Scientist: The site is an open helical face of a bacterial four-helix bundle protein, with greasy side chains and glycines bordered by charged residues. How can an 85-residue minibinder cover the nonpolar surface without burying polar groups that have no partner?

The target is MPKNQTAKVIGNQLLRCGTSVGANYRASCRAKSPADFIAKMAIVEEECDESIYWMELIAEAGLMNEKRLTDLKNEANEILSMVVASIKTARSRK

The starting binder, our first reference, is MKKLEKRAIKLAKLLEKHYDFDDEESKENAEKLKEFIKYQFEDDGPDYDELTIKFIIIILEVILFSMDFEDLVEEVEEDDDDDDE

Predicted starting complex, target first:
Amino acid sequence: MPKNQTAKVIGNQLLRCGTSVGANYRASCRAKSPADFIAKMAIVEEECDESIYWMELIAEAGLMNEKRLTDLKNEANEILSMVVASIKTARSRK
Amino acid sequence: MKKLEKRAIKLAKLLEKHYDFDDEESKENAEKLKEFIKYQFEDDGPDYDELTIKFIIIILEVILFSMDFEDLVEEVEEDDDDDDE
């Protein structure tokens, strides 16, 4: 079976995740309360984490250059860590 | 910041041109993502964060690389790096 079909299934999922990250981050910037901000950023966190999962499946399937994918996945994990930190900061407001 | 936005737009256009949209949800998601990127130049929101654009670029690159379009992605990188520096 061509790898293109597997890549397409994962690509469709990555596209959904990326769209959700954009929409929910934008909503968090327009949040009307700290609780609203946290709720929107929690969705961003989930979708970033799911994106990384799909990238791991691309690696398991051998669908792209492994060094390039590792570099991109590392960058994605750094961004996820920053999203997590933003949520923790918002929850810890004194 | 304008370089990241230009790169994101170019990658989104490559996706639109080359990706085989055979279901409606994926087509709608690609259109929404392209609209999100385009609005970043005219965004009137309080804080536009480079991290979101960087994450979207990562996603677009992974999609395009996994579909054997890596040569096209690398052309975008080279064009963005010419003479303005």

Colleague: Every structure and binding effect here is a computational prediction, with no laboratory measurement behind it. Mutations are always in the binder, and I label the target's residues as such.

Scientist: Is the N29Q, F55N mutant a gain or a loss?

Colleague: Seemingly neither; a predicted wash. In helix 2, Q29 keeps target L15 and trades target T19 for R16. In helix 3, F55 lies against target C48, S51, A76 and I79, while N55 only grazes that patch. The contacts don't explain why this costs so little.

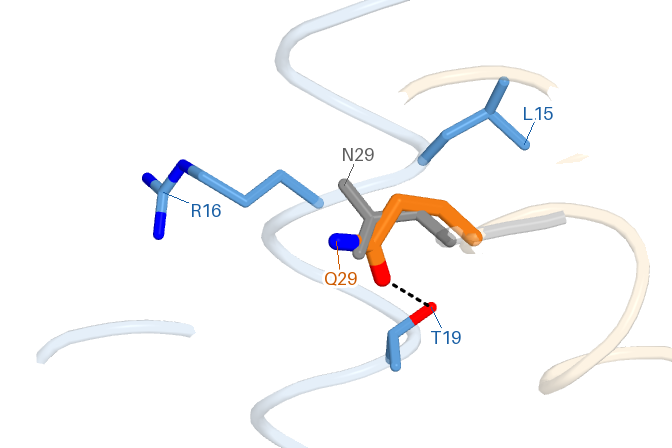
N29Q near target L15, R16 and T19, with the old side chain gray, the new orange and the target blue. The close-ups each come from a single predicted structure, whose polar contacts are dashed; a bond that most other predictions lack is treated as absent in the text.

Scientist: Tighter or looser binding after L51M, F55A and I56F?

Colleague: Looser, as modelled. M51 still meets target I79 and M82, and F56 settles against target G18, but A55 retains only target I79. Lost packing may contribute, though the earlier mutant tolerates losing that ring.

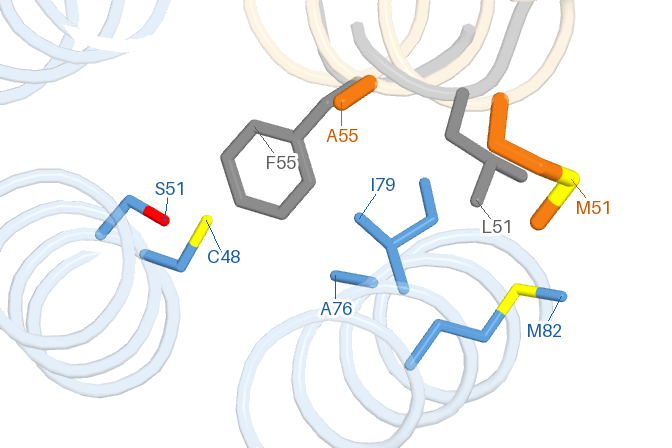
L51M and F55A with target C48, S51, A76, I79 and M82.

Scientist: S26A with D49Y: good idea or bad?

Colleague: Neither; predicted binding holds steady. Alanine lacks serine's hydroxyl, so A26 touches target N12 without the hydrogen bond. In the loop before helix 3, Y49 still rests on target Y25, now hydrogen bonding through its backbone.

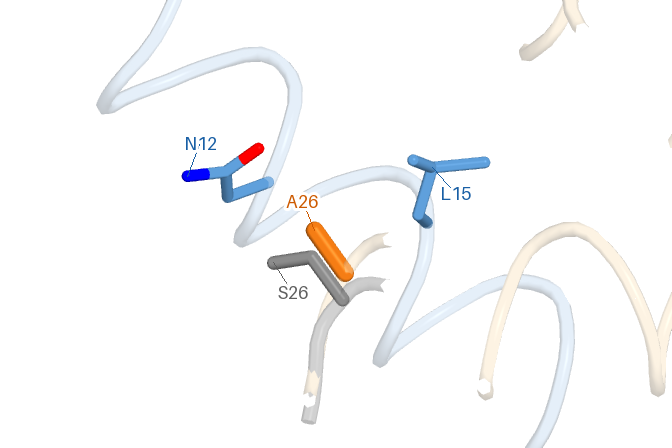
S26A beside target N12 and L15.

Scientist: Does binding rise after S26A and L33I?

Colleague: No, the prediction stays flat. The bond to target N12 again seems dispensable. I33, in helix 2, sits closer to target L15 and G18 than leucine does, to no evident benefit.

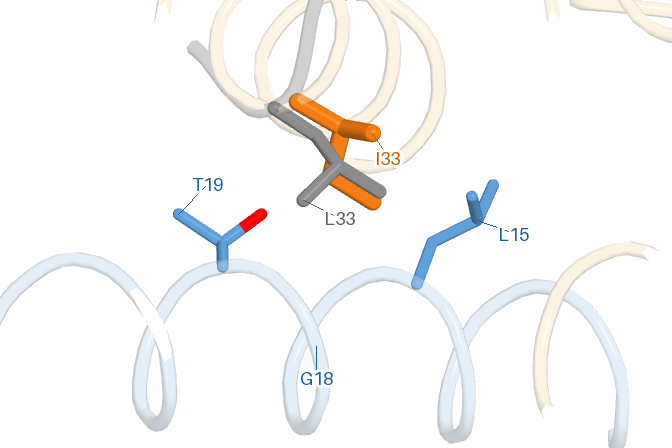
L33I facing target L15, G18 and T19.

Scientist: Claim: the F55M, F65E, S66E mutant and the reference bind about equally. True or false?

Colleague: False; it is predicted to bind better and becomes the reference. Flexible M55 keeps target C48, A76 and I79. E65 preserves phenylalanine's contacts with target M64 and R68 and adds a salt bridge to that arginine. E66 reaches target A7 as well as I58. Charge pairing plausibly helps, but no mutation is isolated.

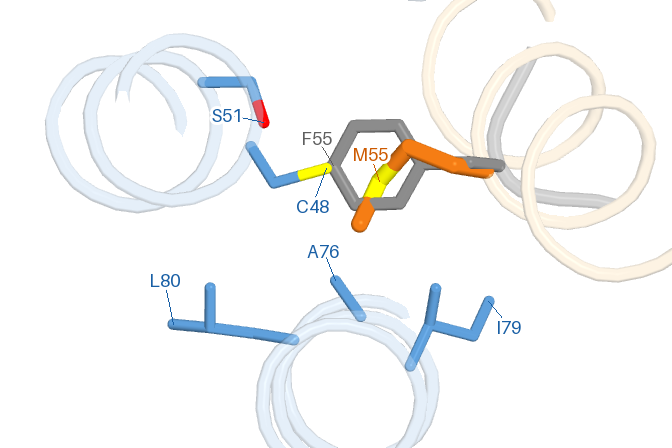
F55M among target C48, S51, A76, I79 and L80.

Scientist: Gain or loss from L33I with T52A?

Colleague: A wash, by prediction. I33 shifts from target L15 to G18 and T19. A52 still touches target Y25, so threonine's hydroxyl appears unnecessary.

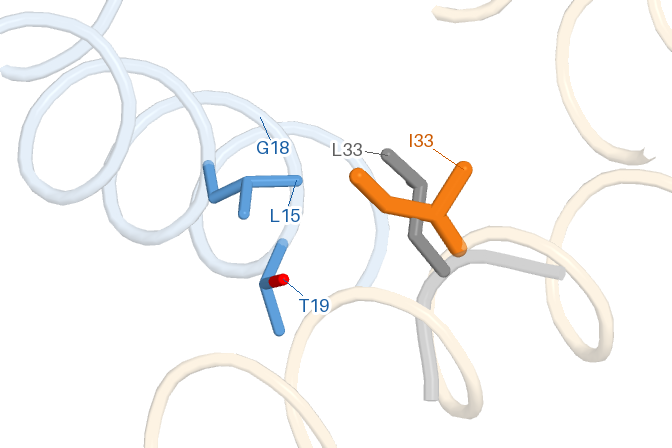
L33I alongside target L15, G18 and T19.

Scientist: Tighter or looser after Y19N, D23Q and A30V?

Colleague: Predicted far looser, with no reliable bound structure. In the reference's first loop, Y19 hydrogen bonds to target N12 and the backbone of target K8. D23 only brushes target N12, and A30 has no steady partner. Asparagine may be too short to replace tyrosine, though the other mutations could contribute.

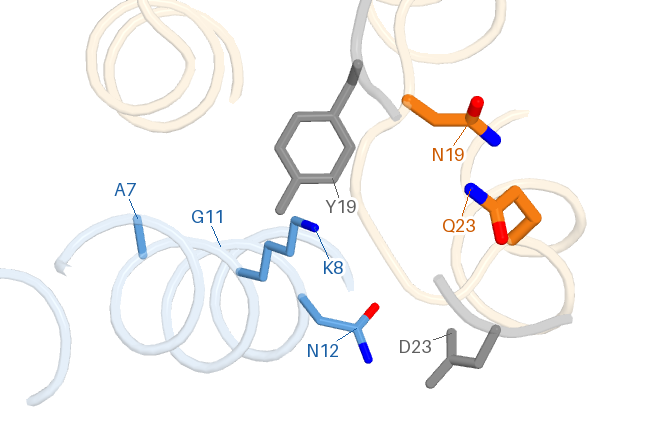
Y19N and D23Q near target A7, K8, G11 and N12.

Scientist: Are N29L and Y48E a good idea?

Colleague: A bad one; modelled binding drops sharply and the placement becomes uncertain. N29 normally lies against target L15 and R16, and loop residue Y48 against target Y25. Leucine removes a polar amide and glutamate swaps a ring for a charge; either could be responsible.

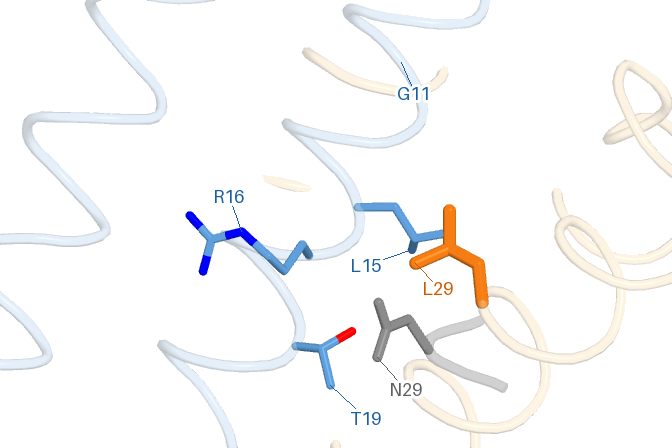
N29L overlaid on the reference pose, with target G11, L15, R16 and T19.

Scientist: Does binding rise with D22Y and S26N?

Colleague: No, it is predicted to fall. Y22 leans on target K8, which aspartate hardly reaches, but N26 loses the hydrogen bond to target N12, and binder D20 loses its backbone bond to target K8. Since earlier mutants tolerate alanine at 26, I suspect added bulk disturbs this region.

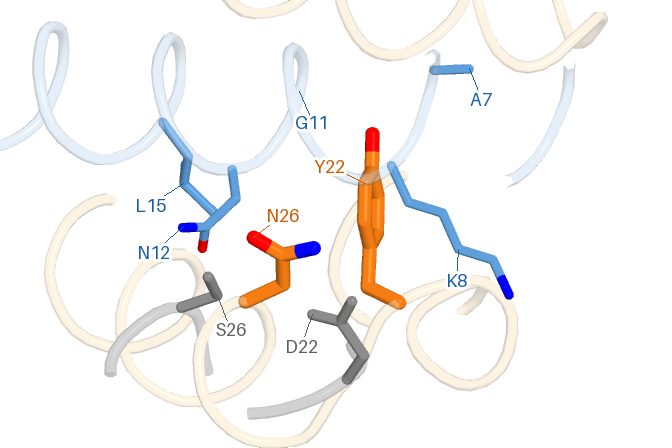
S26N and D22Y with target A7, K8, G11, N12 and L15.

Scientist: Claim: D22N with L51P leaves binding about equal. True?

Colleague: False; computed binding improves, and both mutations enter the reference. N22 gives up a faint touch on target K8. P51 keeps target M82 but loses I79, while binder D49 gains a hydrogen bond to target Y25. Proline often suits a helix's first turn and may steady the neighboring loop, but that is inference.

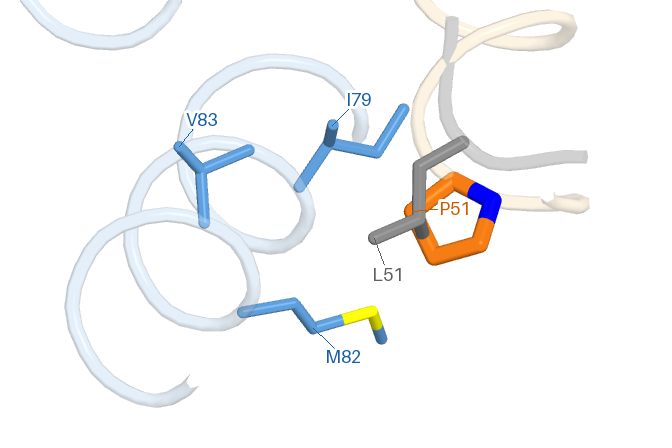
L51P near target I79, M82 and V83.

Scientist: Is I58Y, V62M and M67Q a gain or a loss?

Colleague: A predicted loss. Y58 gains target I79 but leaves target M55 and A76, and M62 leaves target L14. Q67 adds a hydrogen bond to the backbone of target A7. The larger side chains probably fit this nonpolar stretch less well.

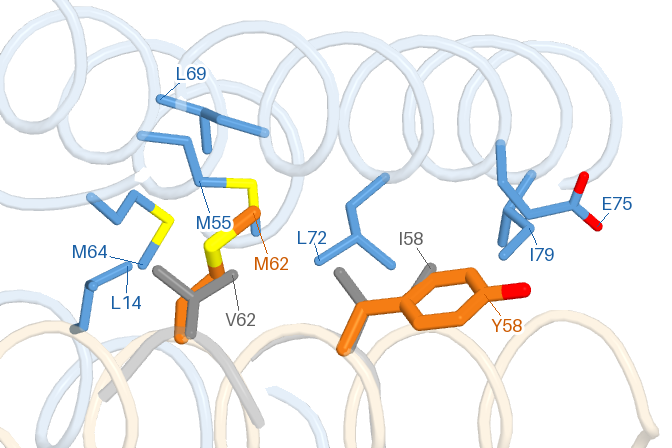
V62M and I58Y with target L14, M55, M64, L69, L72, E75 and I79.

Scientist: Tighter or looser after I63V and M67T?

Colleague: Tighter, the prediction says, so this is the new reference. Both smaller residues keep their partners: target L14 and L15 for V63, target A7 for T67. Binder N29 gains a hydrogen bond to the backbone of target R16, though other contacts disappear. Less bulk may let helix 3 seat better.

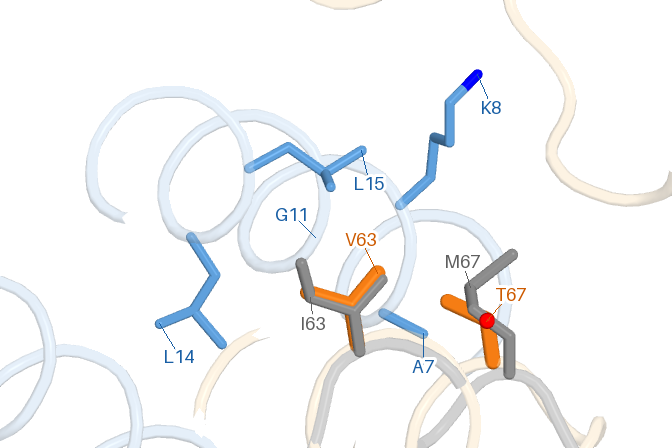
I63V and M67T facing target A7, K8, G11, L14 and L15.

Scientist: R7L, S26A and L33I: good idea or bad?

Colleague: Bad; predicted binding plunges, leaving no trustworthy pose. In the reference, S26 bonds to target N12 and L33 skims target T19. Their mutations are tolerated together in an earlier background, which casts suspicion on R7L in helix 1. Yet R7 has no steady target partner, so contacts offer no explanation.

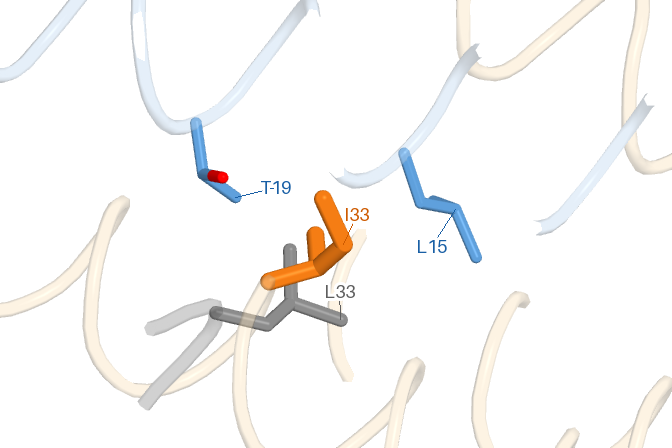
L33I with target L15 and T19.

Scientist: Does binding rise after L33I and E75K?

Colleague: No, it stays level in the model. I33 rests more fully on target T19. Binder position 75, in helix 4, makes no lasting target contact with either charge.

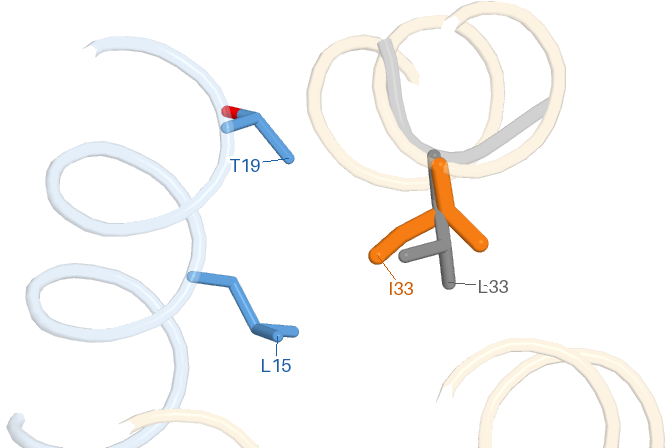
L33I next to target L15 and T19.

Scientist: Claim: K54Q, I56R and V73A together match the reference. True or false?

Colleague: False; predicted binding is far worse, with no dependable arrangement. K54 and V73 are peripheral in the reference, whereas I56 presses against target V21. Forcing a long, charged arginine against that nonpolar surface is my likeliest explanation.

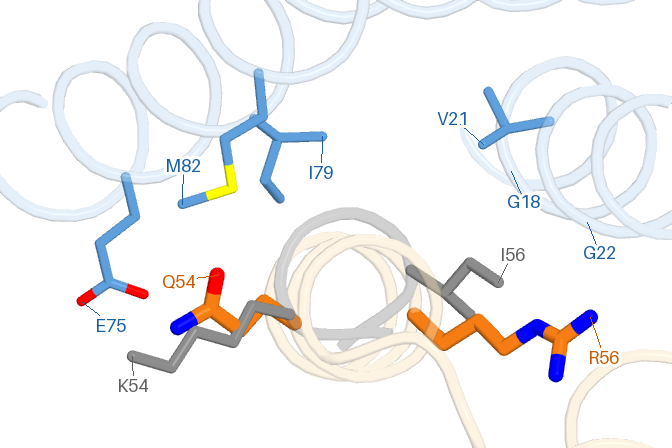
I56R and K54Q with target G18, V21, G22, E75, I79 and M82.

Scientist: Gain or loss from K54I with E65G?

Colleague: A loss, as computed. I54 packs more closely than lysine against target E75 and I79, but G65 forfeits the salt bridge to target R68 and most contact with target M64. Glycine also tends to weaken helices, so it is the stronger suspect.

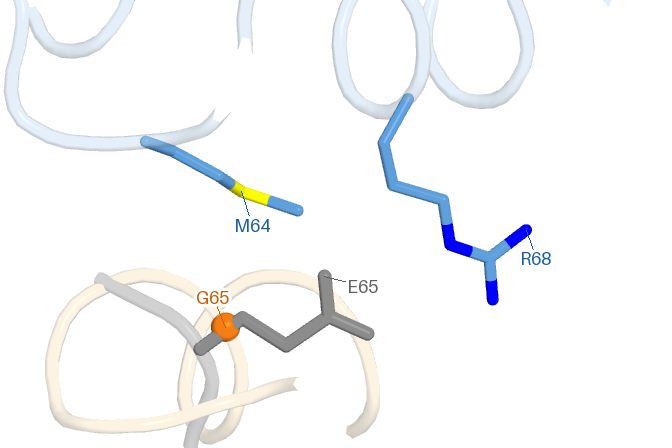
E65G beside target M64 and R68.

Scientist: Tighter or looser after Y39F and K54R?

Colleague: Neither, in the prediction. F39, in helix 2, meets target R26 as tyrosine does. R54 forms a salt bridge with target E75, but water may compete with such a pair at the rim.

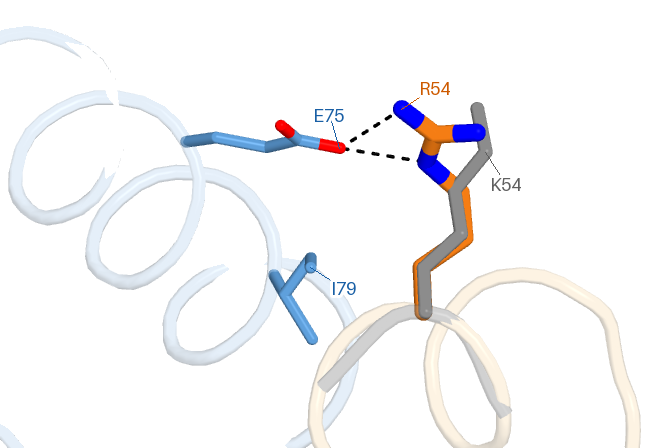
K54R near target E75 and I79.

Scientist: D49S with I59E: good idea or bad?

Colleague: Bad; expected binding falls steeply. S49 still touches target Y25 but loses its hydrogen bonds there. E59 leaves target L14, bonding instead to target S51 and the backbone of target G18. Those bonds probably cannot repay burying a charge, although D49S may share the blame.

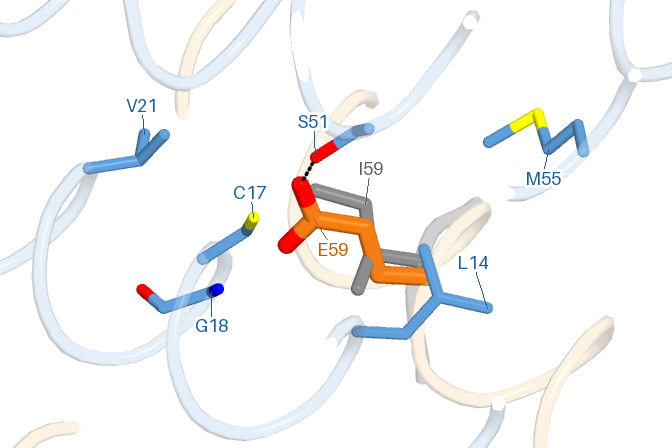
I59E among target L14, C17, G18, V21, S51 and M55.

Scientist: Which design is best overall?

Colleague: The one carrying D22N, L51P, F55M, I63V, F65E, S66E and M67T. It is predicted to bind far better than the start, with a confidently modelled interface.

Its sequence is MKKLEKRAIKLAKLLEKHYDFNDEESKENAEKLKEFIKYQFEDDGPDYDEPTIKMIIIILEVVLEETDFEDLVEEVEEDDDDDDE

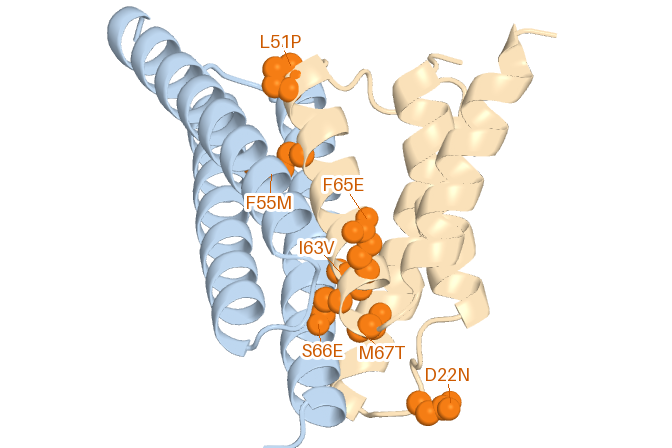
The final complex, with the target pale blue, the binder pale orange and mutated side chains as orange spheres.

Scientist: So what does this target want from a binder?

Colleague: The predictions favor a nonpolar face of moderate bulk on helix 3. Binder M55, I56, I58, I59, V62 and V63 cover the surface that includes target L14, L15, V21, M55, L72 and I79, with P51 and small T67 at the ends. They favor acids near target R68, supplied by E61 and E65, and the long E66 side chain reaching target A7 and G11. Around that core, they favor keeping Y19 at target K8 and N12, polar N29 near target R16, and Y48 and D49 at target Y25.

Most mutations come in groups, so individual roles remain inferred. With that caution, the predictions argue against charges at binder positions 56 and 59, extra bulk at 58 and 62 or at 22 and 26, glycine at 65, and leucine at 7.